# An antibody Fv against 3-aminobutyryl-CoA ammonia lyase

One arginine, on a strand of the target, touches both chains of the starting antibody. That target is 3-aminobutyryl-CoA ammonia lyase from Candidatus Fermentithermobacillaceae. All structures and binding effects described here are computed, not measured.

Target: MDVTYGGGIVAGGTVVKWFGDLATELCIRYDGDEGLLAAYDLMEFKQPVHAGDYLEFTGRITGVGNRSRRIEMECHKVIVPDPDRGPTAAKVLPEPVLVARASGTVVAPKPKA

Starting Fv: VH: QVQLVQSGSELKKPGASVKVSCKASEYAFRRYYMNWVKQAPGQGFEWMGWIKITNGEPTYAQGFTGRFVFSLDTSVSTAYLQISSLKAEDTATYYCANDHALAPAYWGQGTTVTVSS VL: DVVMTQTPPSLPVNPGEPASISCRSSQSLYIRISGNSLHWYLQKPGQSPQLLIYKASKRASGVPDRFSGSGSGTDFTLKISWVEAEDVGVYFCSQTLIVPDTFGGGTKLEIK

Here is the predicted structure of the unmutated complex.
């Protein structure tokens, strides 16, 4: 469920939640464990996200330590509403637009001895 | 527009050094990683690592942690790969590449380094 | 490291015929939220690699619609619905889900 502010802008906290979900899934699939998201060292909002925008998320594991997983994530806007053509009209952008990115660390389960 | 233009090919003797440049358009230099990829003659690709454009922090793949140095000169939007103590096995074409959706998408034209005695 | 196994290593085809190239990963590349971090490249003779397909099925800008990608998890396929002379070169898959990035061994597509 999206949280919006005036002008139909999606709250930044909503995007952060989606990044949290992505980081958790990456770790479940890698470790079989959700892990604990310990910190973000980067959280950037490059463009506003509006209600009705369609988003594409991409994530990867960029570092594997003994008890840590480094995660990098991006969010691109790929479809936007086109209200001049009608209230349900939309257009696919010719190039995806980077709207947010994050880098963080998940604390991993204890490795087997 | 993402454009990456690499320096010209080099012929070197074993034990020498080489520094490959990769000049990026302003748009390309706003991306977050510059990857370096090796292609030995007649072979596939080997990811050597990357350098974060925002802070110059390199990450090297295993096998590229010794004689290989990634660097940046942000004043001229250029990334560098330096290889010291060149060996015959370093004969390859070296590519720089920027990401799209966290995948190397925009590649330089390649720089061939030939190491022979 | 994620191992990418690509088949066949060589693929002679007649012009106008379809072609199919297989890529398998040693572990799943699928994330429900983000899709599959599997990409396809073409390196034409004497050229640098060109991205054809990213995230398993998305065509890069300017890539003809005769190129398509499919698959999920560990098994992926690049298809060319009809081969043209300009399609000659070496095709590579790659994964970018887990560092280090890794590549398949390549498939050399040749005109018979």
């Amino acid at each position: 469920m999206d949280v919006t502010y005036g002008g139909g802008i999606v709250a930044g906290g909503t995007v952060v939640k989606w990044f949290g979900d992505l980081a958790t899934e990456l770790c479940i699939r890698y470790d079989g464990d959700e892990g604990l998201l310990a910190a973000y060292d980067l959280m950037e909002f490059k463009q506003p996200v509006h209600a009705g925008d369609y988003l594409e998320f991409t994530g990867r594991i960029t570092g594997v330590g003994n008890r840590s997983r480094r995660i990098e994530m991006e969010c691109h806007k790929v479809i936007v509403p086109d209200p001049d053509r009608g209230p349900t009209a939309a257009k696919v952008l010719p190039e995806p637009v980077l709207v947010a990115r994050a880098s963080g660390t998940v604390v991993a389960p204890k490795p087997k001895a | 527009q993402v454009q990456l233009v690499q320096s010209g090919s080099e012929l070197k003797k074993p034990g020498a050094s080489v520094k490959v440049s990769c000049k990026a358009s302003e748009y390309a230099f706003r991306r977050y990683y510059m990857n370096w990829v090796k292609q030995a003659p007649g072979q596939g690709f080997e990811w050597m690592g990357w350098i974060k454009i925002t802070n110059g922090e390199p990450t090297y793949a295993q096998g590229f942690t010794g004689r290989f140095v990634f660097s940046l000169d942000t004043s001229v939007s250029t990334a560098y790969l330096q290889i010291s103590s060149l060996k015959a096995e370093d004969t390859a074409t070296y590519y720089c590449a920027n990401d799209h959706a966290l995948a190397p998408a925009y590649w330089g034209q390649g720089t061939t380094v030939t190491v022979s005695s | 490291d994620v191992v990418m196994t690509q088949t066949p290593p060589s693929l002679p085809v007649n012009p106008g015929e379809p072609a199919s190239i297989s890529c398998r990963s040693s572990q799943s590349l699928y994330i429900r939220i983000s899709g599959n971090s599997l990409h396809w490249y073409l390196q034409k003779p004497g050229q640098s690699p060109q991205l054809l397909i990213y995230k398993a099925s998305k065509r890069a800008s300017g890539v003809p619609d005769r190129f398509s990608g499919s698959g999920s998890g560990t098994d992926f396929t690049l298809k060319i619905s009809w081969v043209e002379a300009e399609d000659v070169g070496v095709y590579f898959c790659s994964q970018t889900l887990i560092v280090p990035d890794t590549f398949g061994g390549g498939t050399k597509l040749e005109i018979k």

The arginine is Arg60. Antibody residues carry HC (heavy chain) or LC (light chain) and are numbered sequentially along each chain; unlabelled residues are the target's. The starting Fv is the first running best.

## LC I31D

What does aspartate do at this CDR-L1 position?

Result: Predicted affinity is lower. LC Ile31 lies against the helical residues Glu25, Leu26 and Arg29. Aspartate loses the Arg29 contact and puts negative charge near Glu25, which probably repels it. LC Arg32 gains a salt bridge to Glu25, but LC Ile33 loses its backbone hydrogen bond there.

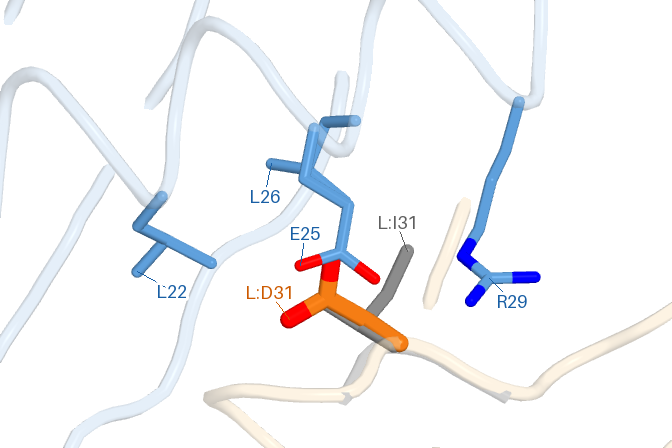
LC I31D beside Glu25, Leu26 and Arg29, with the old side chain gray, the new one orange and target residues blue. Dashes in these pictures mark polar contacts in a single prediction; the text follows the consensus of the predictions, so the two can differ.

## HC Y32L and A101P

How do leucine in CDR-H1 and proline in CDR-H3 fare?

Result: The pair is predicted to be harmless. HC Tyr32 hydrogen-bonds to Lys46 and rests against it, Leu98 and Arg101; leucine keeps no steady contact. At HC 101, proline only grazes the target, as alanine does. The tyrosine's contacts appear dispensable.

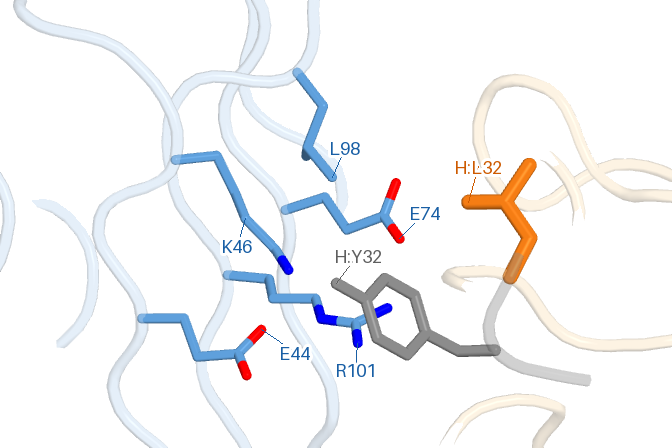
HC Y32L with Lys46, Leu98 and Arg101.

## HC Y32E

What if that tyrosine becomes glutamate?

Result: Predicted affinity barely moves. A salt bridge to Arg101 may offset the lost Lys46 and Leu98 contacts.

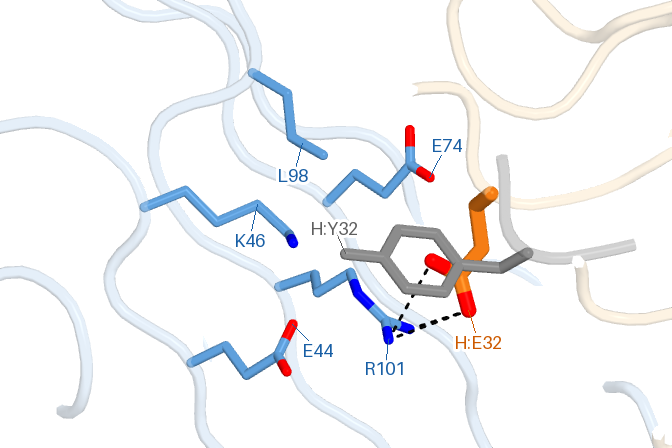
HC Y32E near Lys46, Leu98 and Arg101.

## HC Y32H and Y33P

What follows from replacing both neighbouring tyrosines?

Result: The mutant comes out level in the prediction. Both new residues merely brush Arg101, and the hydrogen bond from HC Tyr33 to Glu72 disappears, while the HC Arg31 backbone gains one to Arg101. Neither ring seems essential.

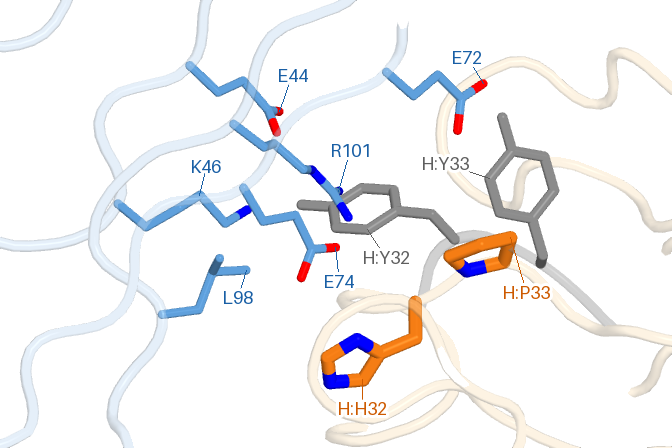
HC Y32H and Y33P with Lys46, Glu72 and Arg101.

## LC I98L

Does side-chain branching matter here in CDR-L3?

Result: The mutation is predicted to be harmless. Leucine, similarly sized and nonpolar, meets Tyr30 and Ile61 just as isoleucine does.

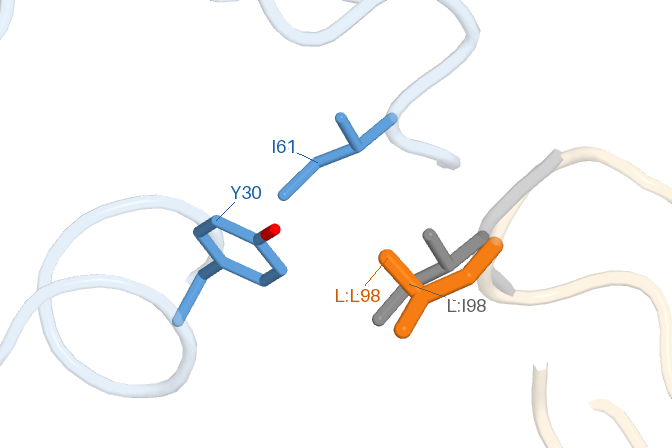
LC I98L beside the target's Tyr30 and Ile61.

## LC Y30Q

How does glutamine compare with this CDR-L1 tyrosine?

Result: It is expected to hurt. The backbone hydrogen bond to Arg29 survives, but packing against that residue goes. Aromatic rings pair well with arginine, so this loss may be the cost.

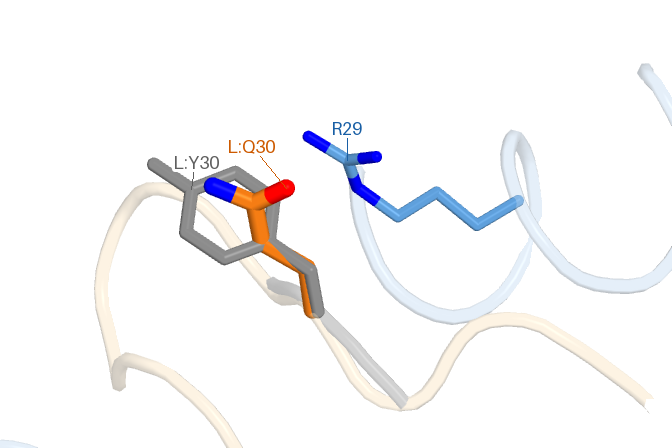
LC Y30Q next to Arg29.

## HC Y32P and L102F

What do proline in CDR-H1 and phenylalanine in CDR-H3 bring?

Result: The mutant comes out ahead in the prediction and becomes the running best. HC Phe102 keeps leucine's contacts with Thr58, Gly59, Arg60 and Glu74 and adds Glu72 and Met73, though a backbone hydrogen bond to Arg60 goes. HC Pro32 retains Leu98 and Arg101 but leaves Lys46, and HC Tyr106 gains a hydrogen bond to Glu95. A flat ring plausibly covers the strands better, but neither mutation is tested alone.

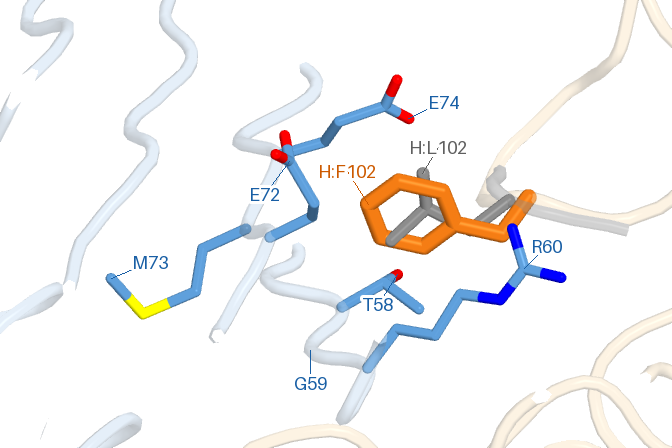
HC L102F with Thr58, Gly59, Arg60, Glu72, Met73 and Glu74.

## LC I31R

What does a positive charge do at LC 31?

Result: Predicted affinity is lower. Arginine keeps isoleucine's three partners but brings like charge near Arg29, and LC Tyr30 loses its hold on that residue. Flanked by Glu25 and Arg29, this position seems to suit neither charge.

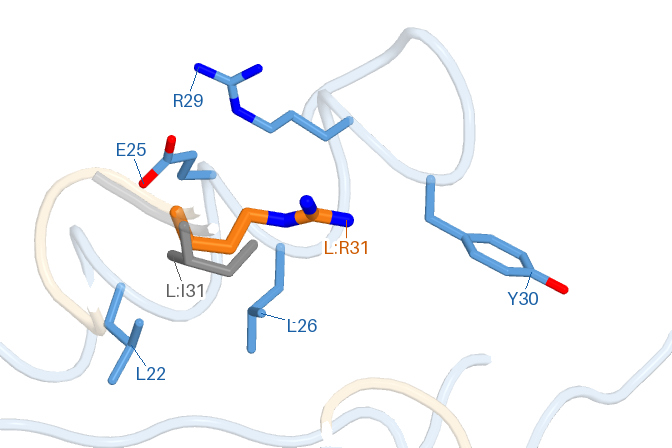
LC I31R among Glu25, Leu26 and Arg29.

## HC H100L

How does leucine compare with this CDR-H3 histidine?

Result: The mutation is predicted to be helpful and joins the running best. Histidine touches His76 and Pro96, leucine only Pro96. A nonpolar side chain may suit the proline ring better, though the contacts alone do not explain the gain.

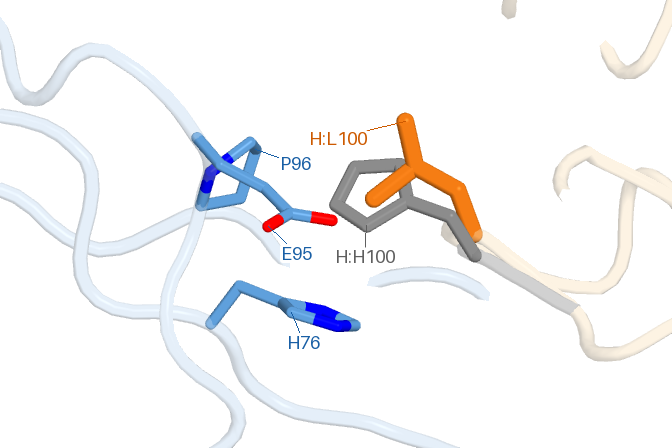
HC H100L near His76 and Pro96.

## HC Y106F and LC S61L

What happens when CDR-H3 and CDR-L2 each lose a hydroxyl?

Result: Predicted affinity stays about the same. Phenylalanine cannot make tyrosine's hydrogen bond to Glu95, while leucine settles against Pro94, which serine scarcely reaches. The effects may be small or may cancel.

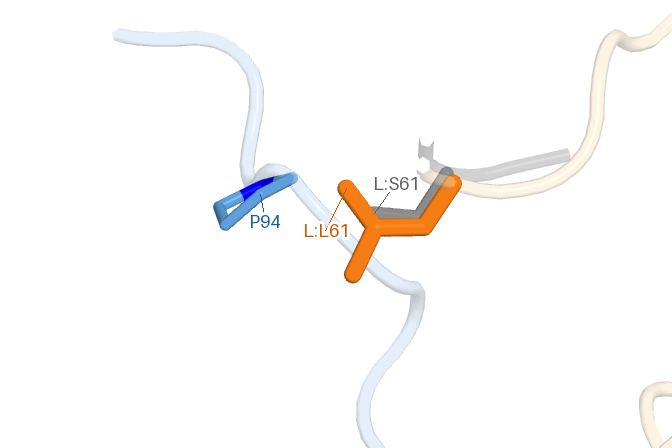
LC S61L beside Pro94.

## HC K52S and Y106E, LC Y30D and I33L

How do these mutations across three loops add up?

Result: Together they are predicted to be harmless. HC Ser52 gives up a salt bridge to Glu72 but removes like charge near Arg70. HC Glu106 loses Glu95, and LC Asp30 keeps only the backbone bond to Arg29. LC Leu33 retains Asp21 and Leu22 and adds packing on Glu25. Gains may mask losses, and the running best stands.

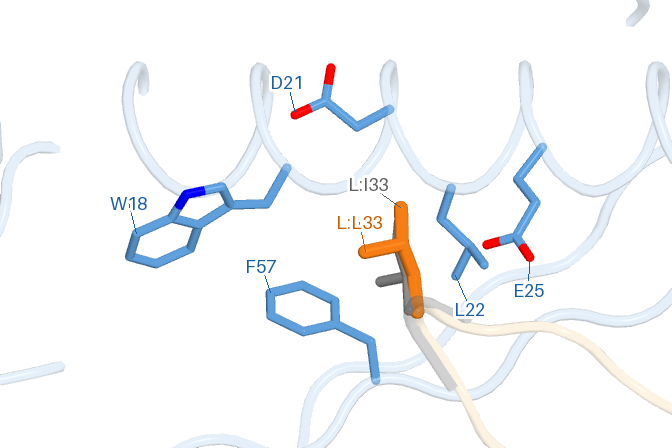
LC I33L with Asp21, Leu22 and Glu25.

## HC R31H and LC T96S

What do these CDR-H1 and CDR-L3 mutations change?

Result: The mutant comes out even in the prediction. HC Arg31 has only a glancing contact with Glu95 to lose. LC 96 hydrogen-bonds to Arg60 through its backbone, which serine preserves.

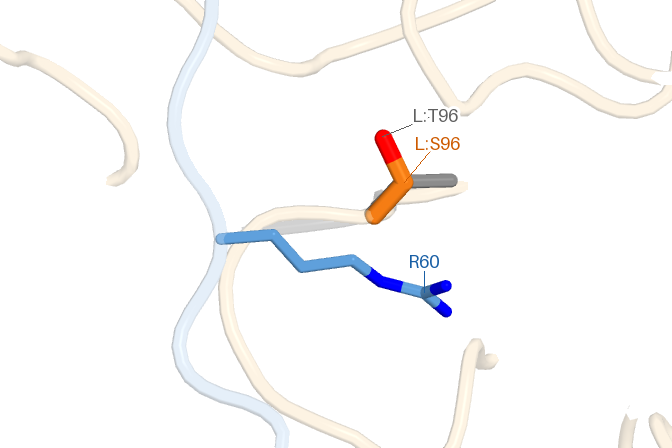
LC T96S beside Arg60.

## HC Y33L and A101M, LC R32K and T96S

What results from combining these four?

Result: Predicted affinity is higher, and all four enter the running best. HC Ala101 touches only Thr58, whereas the long, flexible methionine also reaches Glu56, His76 and Pro96. HC Leu33 gives up tyrosine's hold on Glu72, LC Lys32 keeps the backbone bond to Glu25, and LC Ser96 loses its bond to Arg60. Methionine's reach is a plausible cause, but no mutant isolates it.

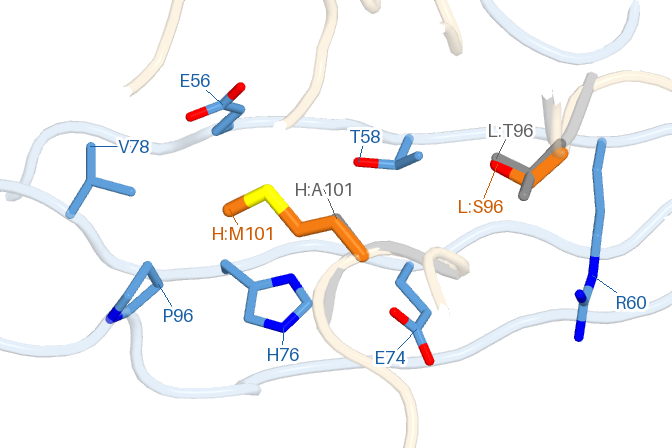
HC A101M and LC T96S with Glu56, Thr58, Arg60, His76 and Pro96.

## HC Y27L, L100P and M101Q, LC S61R

How does this set, with two mutations in CDR-H3, perform?

Result: It comes out far behind in the prediction. HC Pro100 loses leucine's contact with Pro96. HC Gln101 keeps most of methionine's partners and hydrogen-bonds to Glu56 and Glu74. HC Leu27 drops a faint Glu95 contact, while LC Arg61 forms a salt bridge there. The new polar bonds may not repay lost nonpolar packing or a constrained loop, though the cause is unresolved.

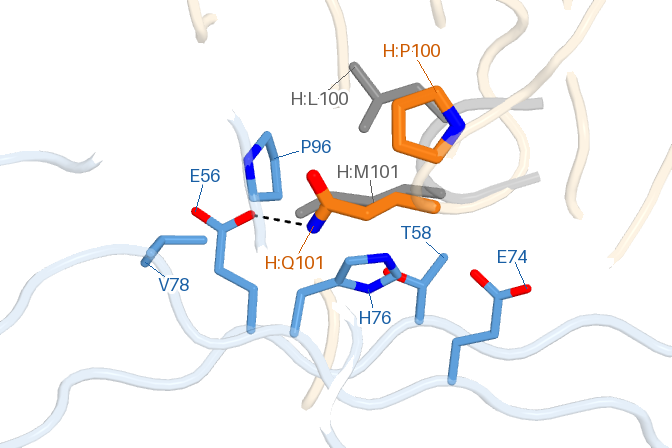
HC M101Q and L100P with Glu56, Glu74, His76 and Pro96.

## LC Y30W and I31R

What happens with tryptophan and arginine side by side in CDR-L1?

Result: The pair is expected to hurt. Tryptophan lies against Arg29 but lacks tyrosine's backbone bond, and LC Arg31 again sits near Arg29's like charge. Since I31R is predicted to be harmful alone, tryptophan's own effect is unclear.

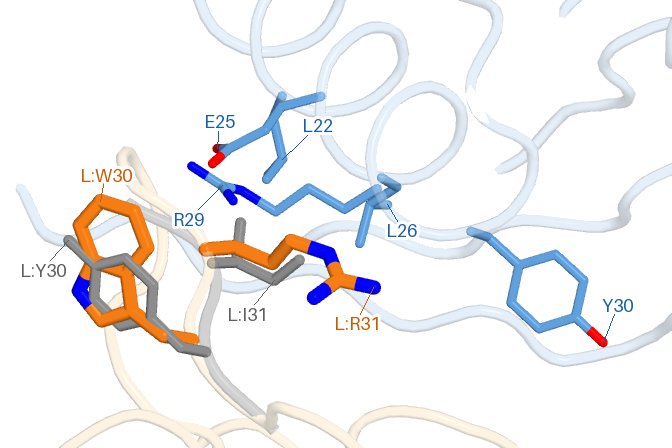
LC I31R and Y30W near Glu25, Leu26 and Arg29.

## HC P32T and F102S, LC I33F and Y54S

What comes of removing two aromatic rings and adding another?

Result: Predicted affinity is much lower. HC Ser102 loses all of phenylalanine's packing, making only a backbone bond to Arg60. HC Thr32 leaves Leu98 but hydrogen-bonds to Glu74 and Arg101. LC Phe33 shifts from Asp21 toward Trp18 and Phe57, and framework LC Ser54 drops a faint Pro96 contact. Uncovering the strands is a likely, though unproven, cause.

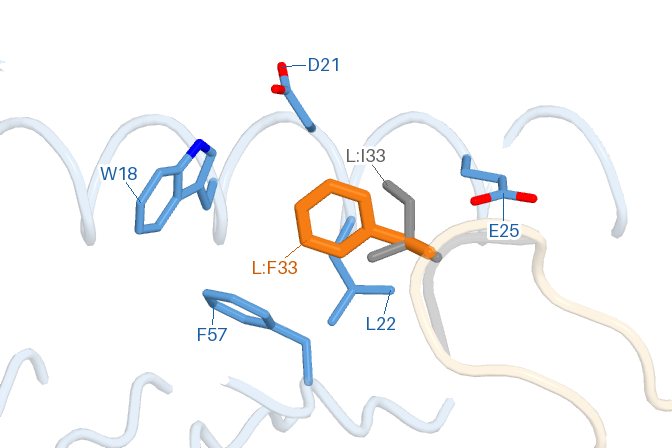
LC I33F with Trp18, Asp21, Leu22 and Phe57.

## HC F102W and Y106G, LC I33V and S61G

How does one larger side chain fare alongside three smaller ones?

Result: The mutant falls far behind in the prediction. HC Trp102 keeps most of phenylalanine's partners and hydrogen-bonds to Thr58, but loses Gly59. LC Val33 trades packing on Asp21 and Glu25 for Phe57, and the glycines lose touch with Glu95 and Pro94. LC Lys55 also loses its Glu56 packing and hydrogen bonds to Phe57 and Thr58. Tryptophan may crowd it, but any of the four could contribute.

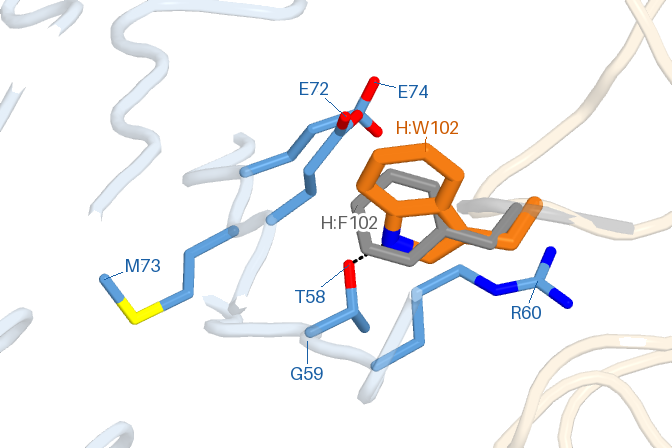
HC F102W with Thr58, Gly59, Arg60, Glu72, Met73 and Glu74.

## The final design

The best design carries HC Y32P, Y33L, H100L, A101M and L102F with LC R32K and T96S. Its predicted affinity is far higher than the starting Fv's, and its modelled interface is confident.

Final Fv: VH: QVQLVQSGSELKKPGASVKVSCKASEYAFRRPLMNWVKQAPGQGFEWMGWIKITNGEPTYAQGFTGRFVFSLDTSVSTAYLQISSLKAEDTATYYCANDLMFAPAYWGQGTTVTVSS VL: DVVMTQTPPSLPVNPGEPASISCRSSQSLYIKISGNSLHWYLQKPGQSPQLLIYKASKRASGVPDRFSGSGSGTDFTLKISWVEAEDVGVYFCSQSLIVPDTFGGGTKLEIK

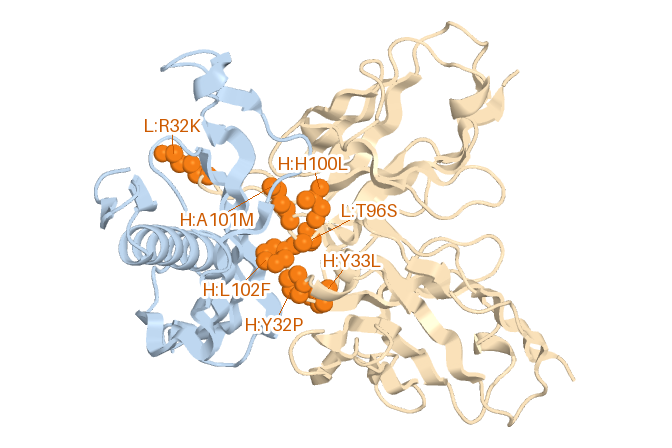
The final complex, with the target pale blue, the binder pale orange and side chains that differ from the start as orange spheres.

## What this target wants

The predictions favor a nonpolar CDR-H3 across the strands and adjoining loop: leucine at HC 100 against Pro96, methionine at HC 101 reaching Glu56 and His76, and phenylalanine at HC 102 over Thr58, Gly59 and Arg60. Only the leucine's benefit is shown in isolation.

At the helix, they favor isoleucine at LC 31 and tyrosine over glutamine at LC 30. The best model also keeps LC Lys55 and LC Lys58 paired with Glu56, and the LC Leu97 and LC Val99 backbones bonded to Ile61, though none of these is mutated. HC 32 tolerates varied side chains, and LC 98 accepts leucine.

The predictions argue against either charge at LC 31 and, less directly, against proline at HC 100, serine or tryptophan at HC 102, and trading CDR-H3 packing for polar bonds.